Student: The target is a DUF4773 domain-containing protein from Bdelloidea: MFYSLFFLITLSIATDLSYGMKPNWPGSYNVTPLCNQEMCCCLSGEVQVKEVAYFFMTISGKLAGQCNGLSTFFLPAMKPSTYSTKLPIVGVINLSEDSSTVTVESPIGTQCNGRAIRQ

The starting binder is an antibody Fv: VH: EVQLVQSGAEVKKPGSSVKVSCKASGGTFDDYALSWVRQAPGQGLEWMGAIKFSSGDTNYAQKFQGRVTITADESTSTAYMELSSLRSEDTAVYYCARQGEYPLAMQYWGQGTLVTVSS VL: NFMLTQPHSVSESPGKTVTISCTRSSGSEDILAVQWYQQRPGSAPTTVIYEGLYTPSGVPDRFSGSIDSSSNSASLTISGLKTEDEADYYCQSFDEDKHEAIFGGGTKLTVL

Predicted structure:
Amino acid sequence: MFYSLFFLITLSIATDLSYGMKPNWPGSYNVTPLCNQEMCCCLSGEVQVKEVAYFFMTISGKLAGQCNGLSTFFLPAMKPSTYSTKLPIVGVINLSEDSSTVTVESPIGTQCNGRAIRQ
Amino acid sequence: EVQLVQSGAEVKKPGSSVKVSCKASGGTFDDYALSWVRQAPGQGLEWMGAIKFSSGDTNYAQKFQGRVTITADESTSTAYMELSSLRSEDTAVYYCARQGEYPLAMQYWGQGTLVTVSS
Amino acid sequence: NFMLTQPHSVSESPGKTVTISCTRSSGSEDILAVQWYQQRPGSAPTTVIYEGLYTPSGVPDRFSGSIDSSSNSASLTISGLKTEDEADYYCQSFDEDKHEAIFGGGTKLTVL
């Protein structure tokens, strides 16, 4: 009886590992210096990635630099099942394997790339 | 242009099941959500659940948990909704609705499938 | 329990303006996650407002959305009413705790 329960526990753990790691996009992230605010519209301060019902998330936070007067943003998106996704206008968004770091590959140029680290 | 075409009307007896299909054409299969929404005669819209095509992940409204199953066949770009243990109050038009350009909106709708449950 | 409350019906003459309200039953930080759908008789719904404020391509600019965060409400405004605007209108948002899409009860717009 105890051996059977132990076997079921280990099987459940092995099943999760056979999935592979899953990205954990939701969370609060602190923007770190990378994006050139003199040339680009940059993320600033804190970025919130909040899960919205079932498959969706929203990305919100503050902006600084050449943002045509905008100081905040709100961007709904499908919550990705992978560690990389492309968001219109924003560019390619990458999540580190441990889900601690988000990077943005800007379509404008590398001087506009962004980075934020999970709090 | 995305179009959603649903299977034809069905007449069912109480206690049976129904399976409605929704075939997408003119768009890509990956990275979108498809919802099932029903509307009883003279009543409002009621969300039943959704599937994310990229992963097969499903989410069901609590009201339908245990009675509804949503599936997808990637090779045919077709989603299915099966509702079991039918009752007369399940008589409704059943719509599929797909995400589009606006992530949180149900942008594309099928023509609807009338399911009549009568003894 | 999360609910979206709409008036049951509204009516107005052609050329005039109507506003349809949608009030959330409890506080929400994501009031901008409100969509509006138009359903003409015998037809499937179509999106007329997304994210509370914006119109999709092909929707006339006489349709507009607004948000009042202090009252947890969203509104759909239709100016220059036409007889073709006679339809049922649904707001839709998300119950973030239950992970469900939720529709309002619907509003029947009559254009007299």

Where do they meet?

Tutor: On target strands and loops around K50 to T58 and F74 to K79, a patch rich in aromatic side chains. Antibody residues carry the label heavy or light, numbered sequentially along each chain; unlabelled residues are the target's. All structures and outcomes here are computed predictions, not measurements.

Student: What comes of heavy I51D with light E51M?

Tutor: The pair ranks far lower than the start, which remains the reference, our best design so far. Heavy I51 grazes F55 and light E51 rests against P76. The edited antibody cannot be placed reliably, so contacts cannot explain the drop.

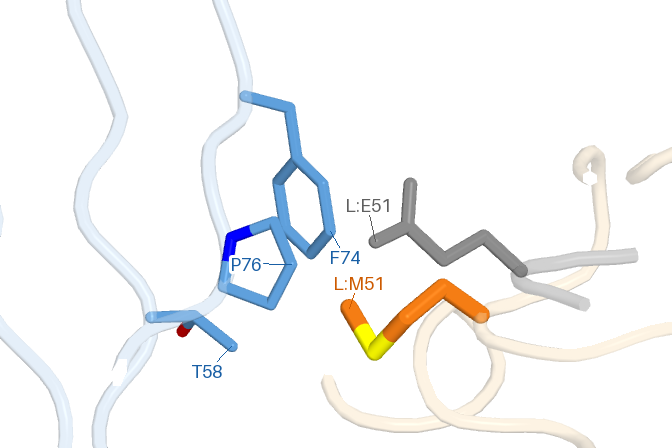
Light E51M near T58, F74 and P76, with the old side chain gray, the new orange and target residues blue. Here and below, any dashes link polar atoms that lie close in one sampled model; the description keeps to bonds found in a majority of the models.

Student: And light D30T with light F94L?

Tutor: This round ranks lower. In the reference, light D30 forms a salt bridge with K50, and light F94 lies against V52, A53, Y54 and F56. Losing the charge or the ring could matter, but the new pose is uncertain.

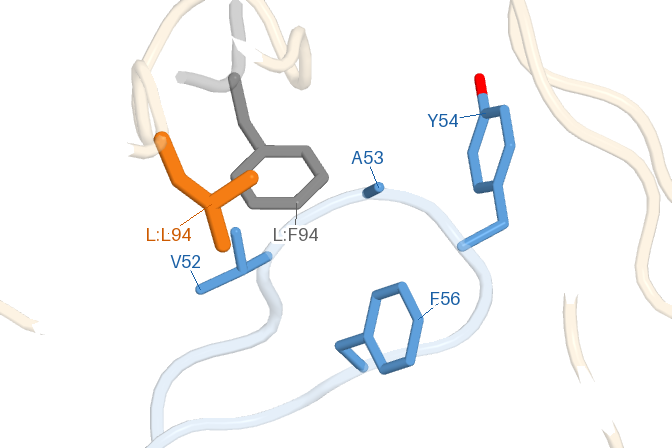
Light F94L beside V52, A53, Y54 and F56.

Student: What about heavy K52R with light V34I?

Tutor: They rank higher, and both enter the reference. Like the lysine, heavy R52 packs against F55 and M78 and hydrogen-bonds to the K79 backbone. Light position 34 makes no lasting target contact either way. Arginine's broad guanidinium may suit that backbone better, though the unchanged contacts single out neither edit.

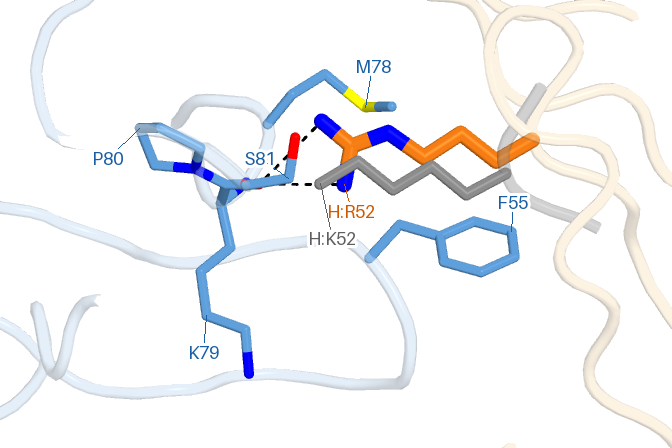
Heavy K52R beside F55, M78 and K79.

Student: Heavy N59L with light D30L?

Tutor: These are predicted to destabilize the complex. Heavy L59 keeps Y54 and adds F55. However, light D30, which hydrogen-bonds to T58 in this reference, becomes a leucine that only brushes V52, and light H99 loses target E51. The extra nonpolar contact apparently fails to compensate.

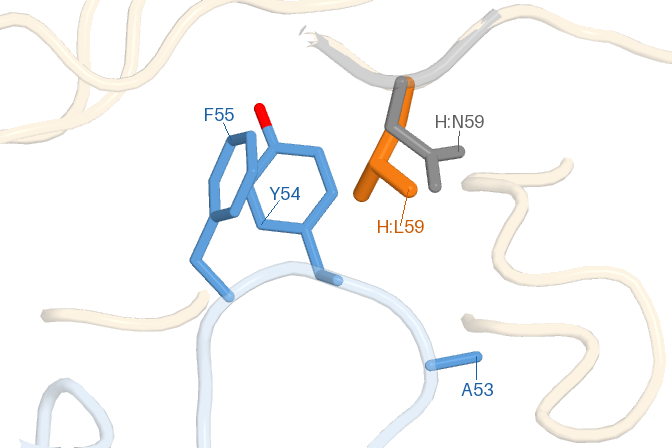
Heavy N59L near A53, Y54 and F55, with the old binder overlaid on the new pose.

Student: How do heavy D31W and light F94D fare?

Tutor: They rank far lower, with no dependable pose. Heavy D31 only skims M78, whereas light F94 sits among V52, A53, Y54 and F56. Burying a carboxylate there is plausibly costly, though the bulky tryptophan may contribute.

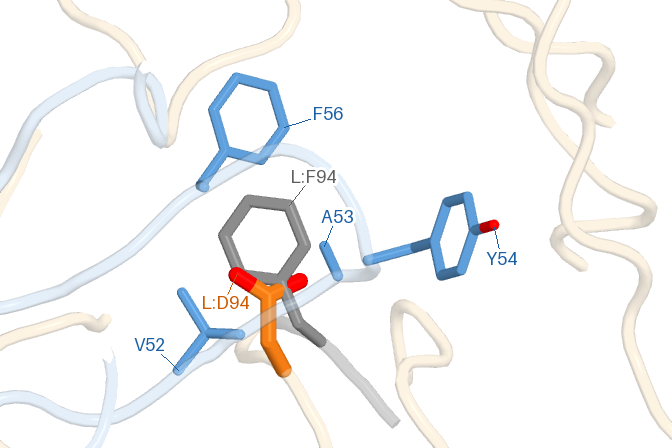
Light F94D beside V52, A53, Y54 and F56.

Student: Heavy T58F with light H99W?

Tutor: The prediction is strong destabilization. Heavy position 58 grazes F55 either way. Light H99 touches target E51 and A53 and hydrogen-bonds to the Y54 backbone; tryptophan instead meets V52, A53 and F56 without that bond. The pose moves, and heavy W47, heavy A50 and heavy N59 all lose Y54.

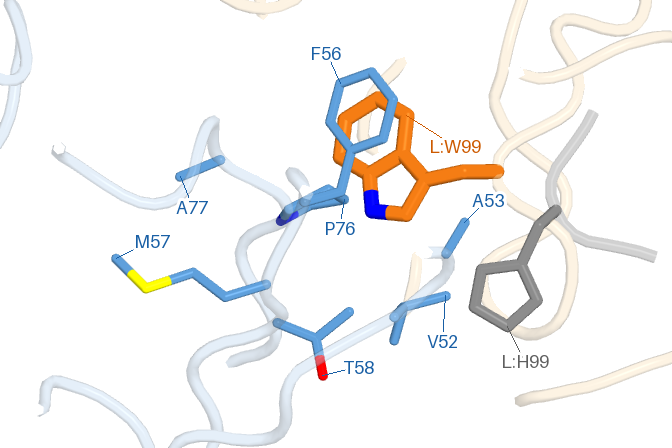
Light H99W near V52, A53 and F56, with the old binder overlaid on the new pose.

Student: What about heavy E101Q with light D30G?

Tutor: The pair is predicted to stabilize the complex and joins the reference. Neither new residue holds a target contact, so the T58 bond is gone. Elsewhere, heavy N59 gains F55 and a hydrogen bond to the A53 backbone, and light H99 settles against Y54. Heavy W47 and heavy A50 lose Y54, and light F94 loses F56. The benefit seems indirect.

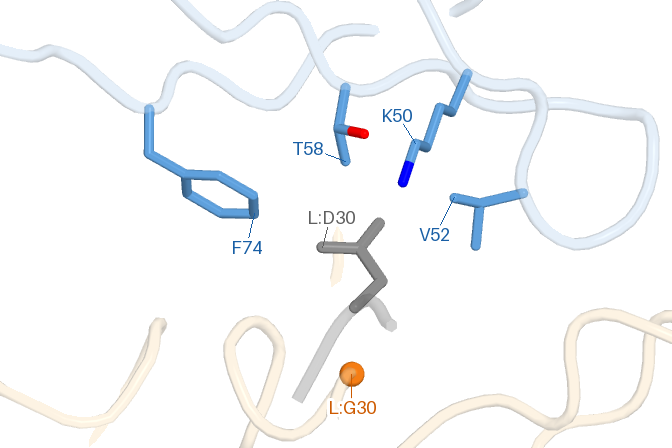
Light D30G near K50, V52, T58 and F74.

Student: Heavy F29S with heavy A33V?

Tutor: This round ranks higher, and both edits carry forward. Heavy position 29 has no stable target contact before or after. Heavy V33 keeps alanine's contacts with F55 and F56 and also reaches M78, perhaps filling a small hydrophobic gap. Light F94 regains F56, and light H99 adds a hydrogen bond to the A53 backbone. The serine's share is unknown.

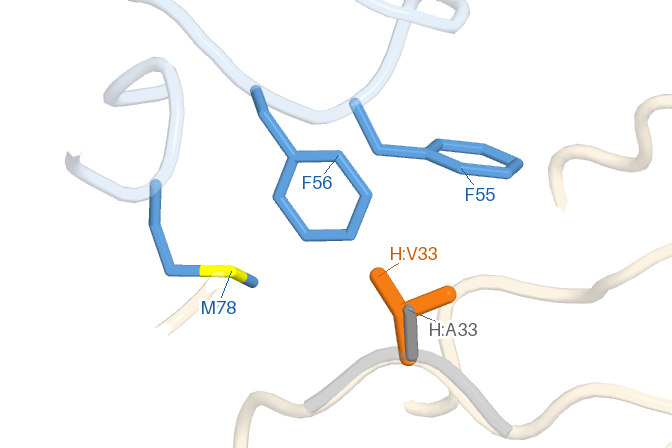
Heavy A33V beside F55, F56 and M78.

Student: And heavy Q99F with heavy P103S?

Tutor: The ranking is essentially unchanged, so the reference stands. Heavy F99 leans on F56, which glutamine only brushed, while serine gives up heavy P103's packing against F56 and A77. Heavy D31 gains M78 and heavy Y102 gains L87 and P88, but other contacts with M78, F74 and F56 disappear. Gains and losses may cancel.

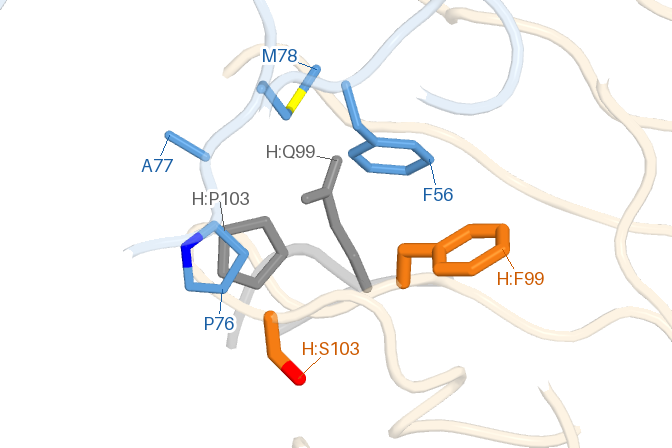
Heavy P103S and heavy Q99F near F56, P76, A77 and M78.

Student: Heavy V33I with heavy L104R?

Tutor: Together they rank far lower. Isoleucine keeps valine's partners, but heavy R104 retains only F56 of leucine's F56 and P76. Light A33 also loses F74, and light H99 loses target E51. A charge on this nonpolar surface is a likely problem, although isoleucine could also crowd it.

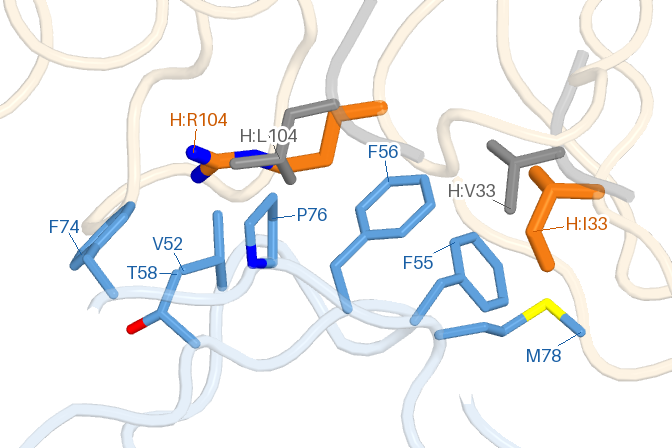
Heavy L104R and heavy V33I near F55, F56, P76 and M78.

Student: What do light I31V and light A33D do?

Tutor: They rank about level and are not kept. Light position 31 makes no lasting contact in either form, and light D33 only skims F74, where alanine packed. That contact seems dispensable.

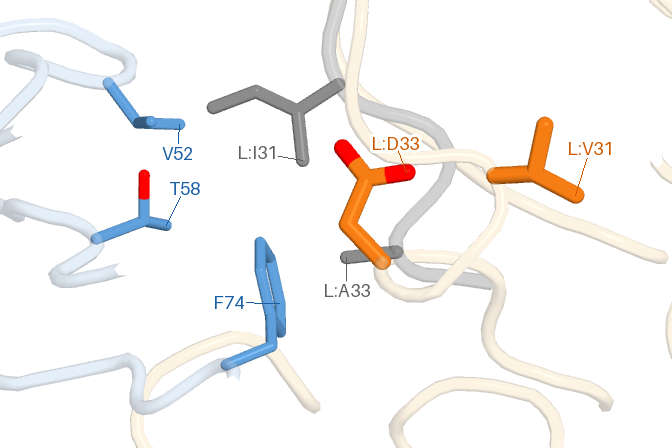
Light A33D and light I31V near V52, T58 and F74.

Student: Heavy D57L with heavy N59I?

Tutor: That design ranks lower. Heavy L57 turns a glancing touch on F55 into packing. Heavy I59 lies against A53, Y54 and F55, but its side chain cannot make asparagine's hydrogen bond to the A53 backbone. Added hydrophobic contact may be a poor trade for that small polar group.

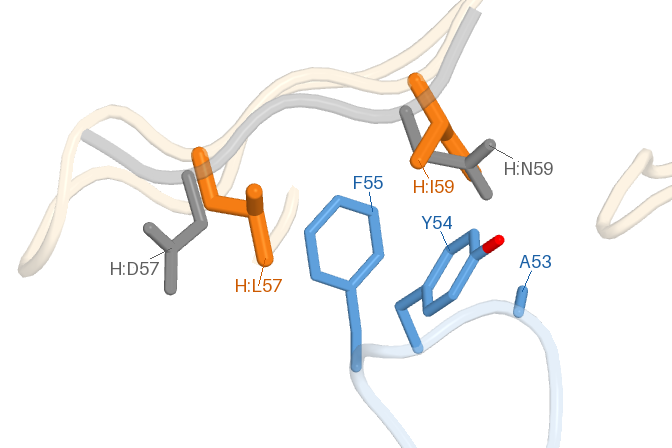
Heavy N59I and heavy D57L beside A53, Y54 and F55.

Student: And light I31V with light H99F?

Tutor: They are predicted to destabilize the complex greatly. Light V31 now reaches F74, but light F99 merely contacts V52 and A53, without histidine's hydrogen bonds to the A53 and Y54 backbone. Heavy N59's bond to A53 and light F94's contact there also go. Since light I31V appeared in a neutral round, suspicion falls on the phenylalanine, which, like tryptophan, fails to reproduce histidine's bonding.

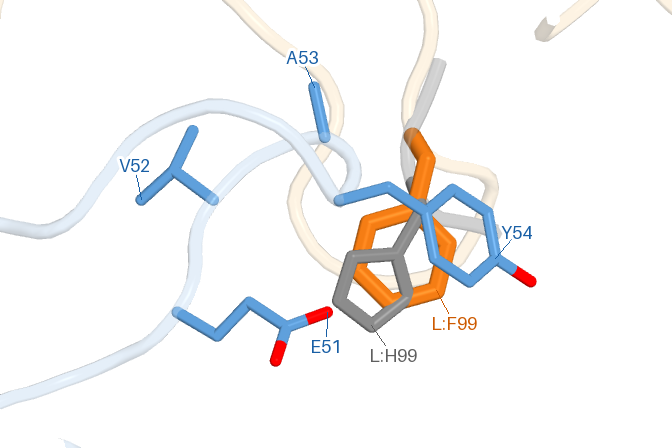
Light H99F beside target E51, V52, A53 and Y54.

Student: Heavy R52D with heavy P103S?

Tutor: This ranks far below the reference. Heavy D52 keeps F55 but loses M78 and the K79 backbone bond, while heavy S103 again only brushes F56 and P76. The antibody shifts, gaining a backbone hydrogen bond between heavy Q101 and M78 but losing heavy N59's to A53. Aspartate lacks the reach and donor groups of lysine and arginine, a plausible cause, though serine's earlier neutral round could have masked a cost.

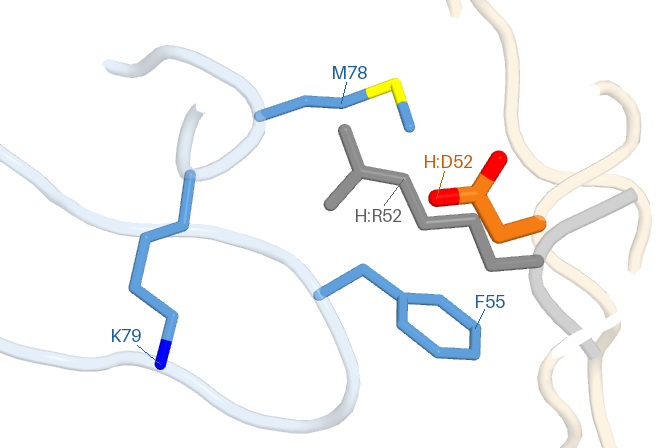
Heavy R52D beside F55, M78 and K79.

Student: What about heavy V33L with heavy N59R?

Tutor: A large destabilization is predicted. Heavy L33 keeps F55 and F56 but loses M78; heavy R59 keeps Y54 and F55 but loses the A53 bond. Heavy D57 gains Y54, while light-chain contacts with F74 and target E51 go. Both replacements may be too long.

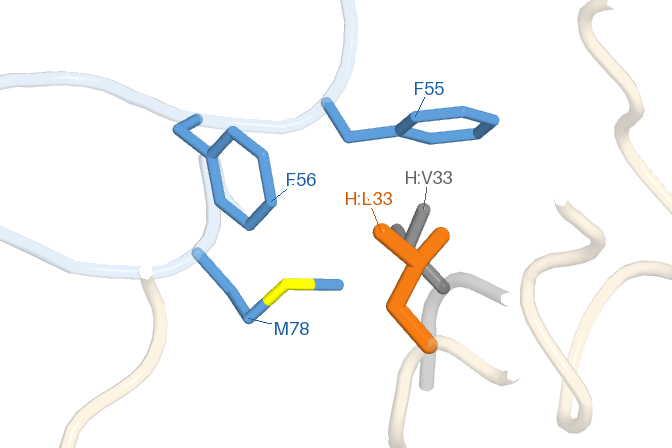
Heavy V33L beside F55, F56 and M78.

Student: Heavy D57M with light I31W?

Tutor: The ranking hardly moves, and the reference stays. Heavy M57 rests on Y54 and F55, where aspartate only grazed F55, and heavy A50 gains F55. Light W31, like isoleucine, finds no steady partner. The extra packing brings no evident benefit.

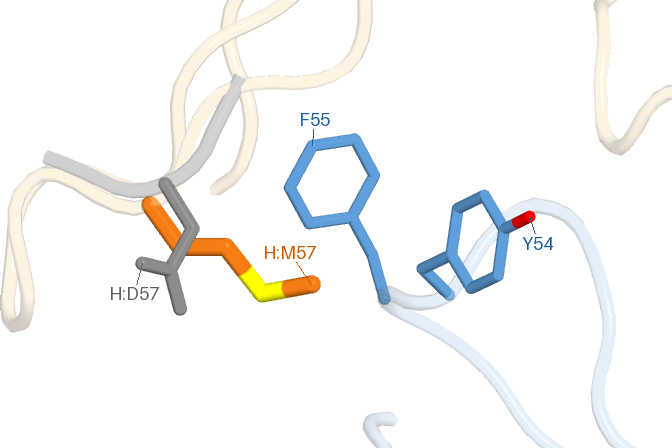
Heavy D57M beside Y54 and F55.

Student: Which design is best overall?

Tutor: The one carrying heavy F29S, heavy A33V, heavy K52R, heavy E101Q, light D30G and light V34I. It ranks far higher than the start, with a confidently predicted interface: VH: EVQLVQSGAEVKKPGSSVKVSCKASGGTSDDYVLSWVRQAPGQGLEWMGAIRFSSGDTNYAQKFQGRVTITADESTSTAYMELSSLRSEDTAVYYCARQGQYPLAMQYWGQGTLVTVSS VL: NFMLTQPHSVSESPGKTVTISCTRSSGSEGILAIQWYQQRPGSAPTTVIYEGLYTPSGVPDRFSGSIDSSSNSASLTISGLKTEDEADYYCQSFDEDKHEAIFGGGTKLTVL

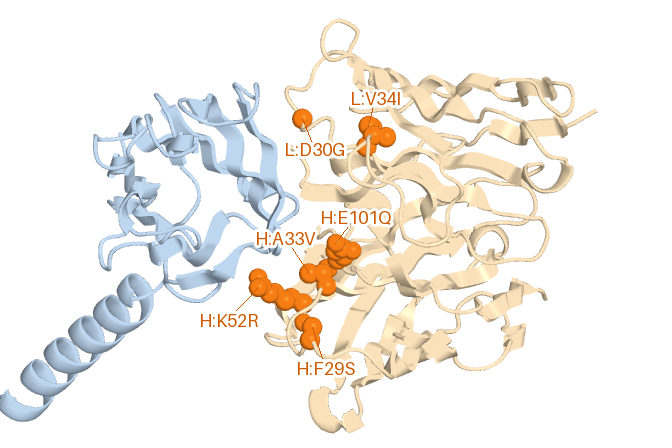
The final complex, with the target pale blue, the binder pale orange and side chains that differ from the start as orange spheres.

Student: What does this target want from a binder?

Tutor: The predictions favor fitted nonpolar packing: heavy V33 against F55, F56 and M78, heavy P103 and heavy L104 across F56, P76 and A77, and aromatic light F94 against V52, A53 and F56. They also favor side chains that hydrogen-bond to the target's backbone: long heavy R52 to K79, compact heavy N59 to A53, and light H99 to A53 and Y54.

Because edits come paired, individual preferences are inferences. Still, the predictions argue against charge at light 94 or heavy 104, an acid at heavy 52, anything larger than valine at heavy 33, and replacing heavy N59 or light H99 with bulkier or more hydrophobic side chains.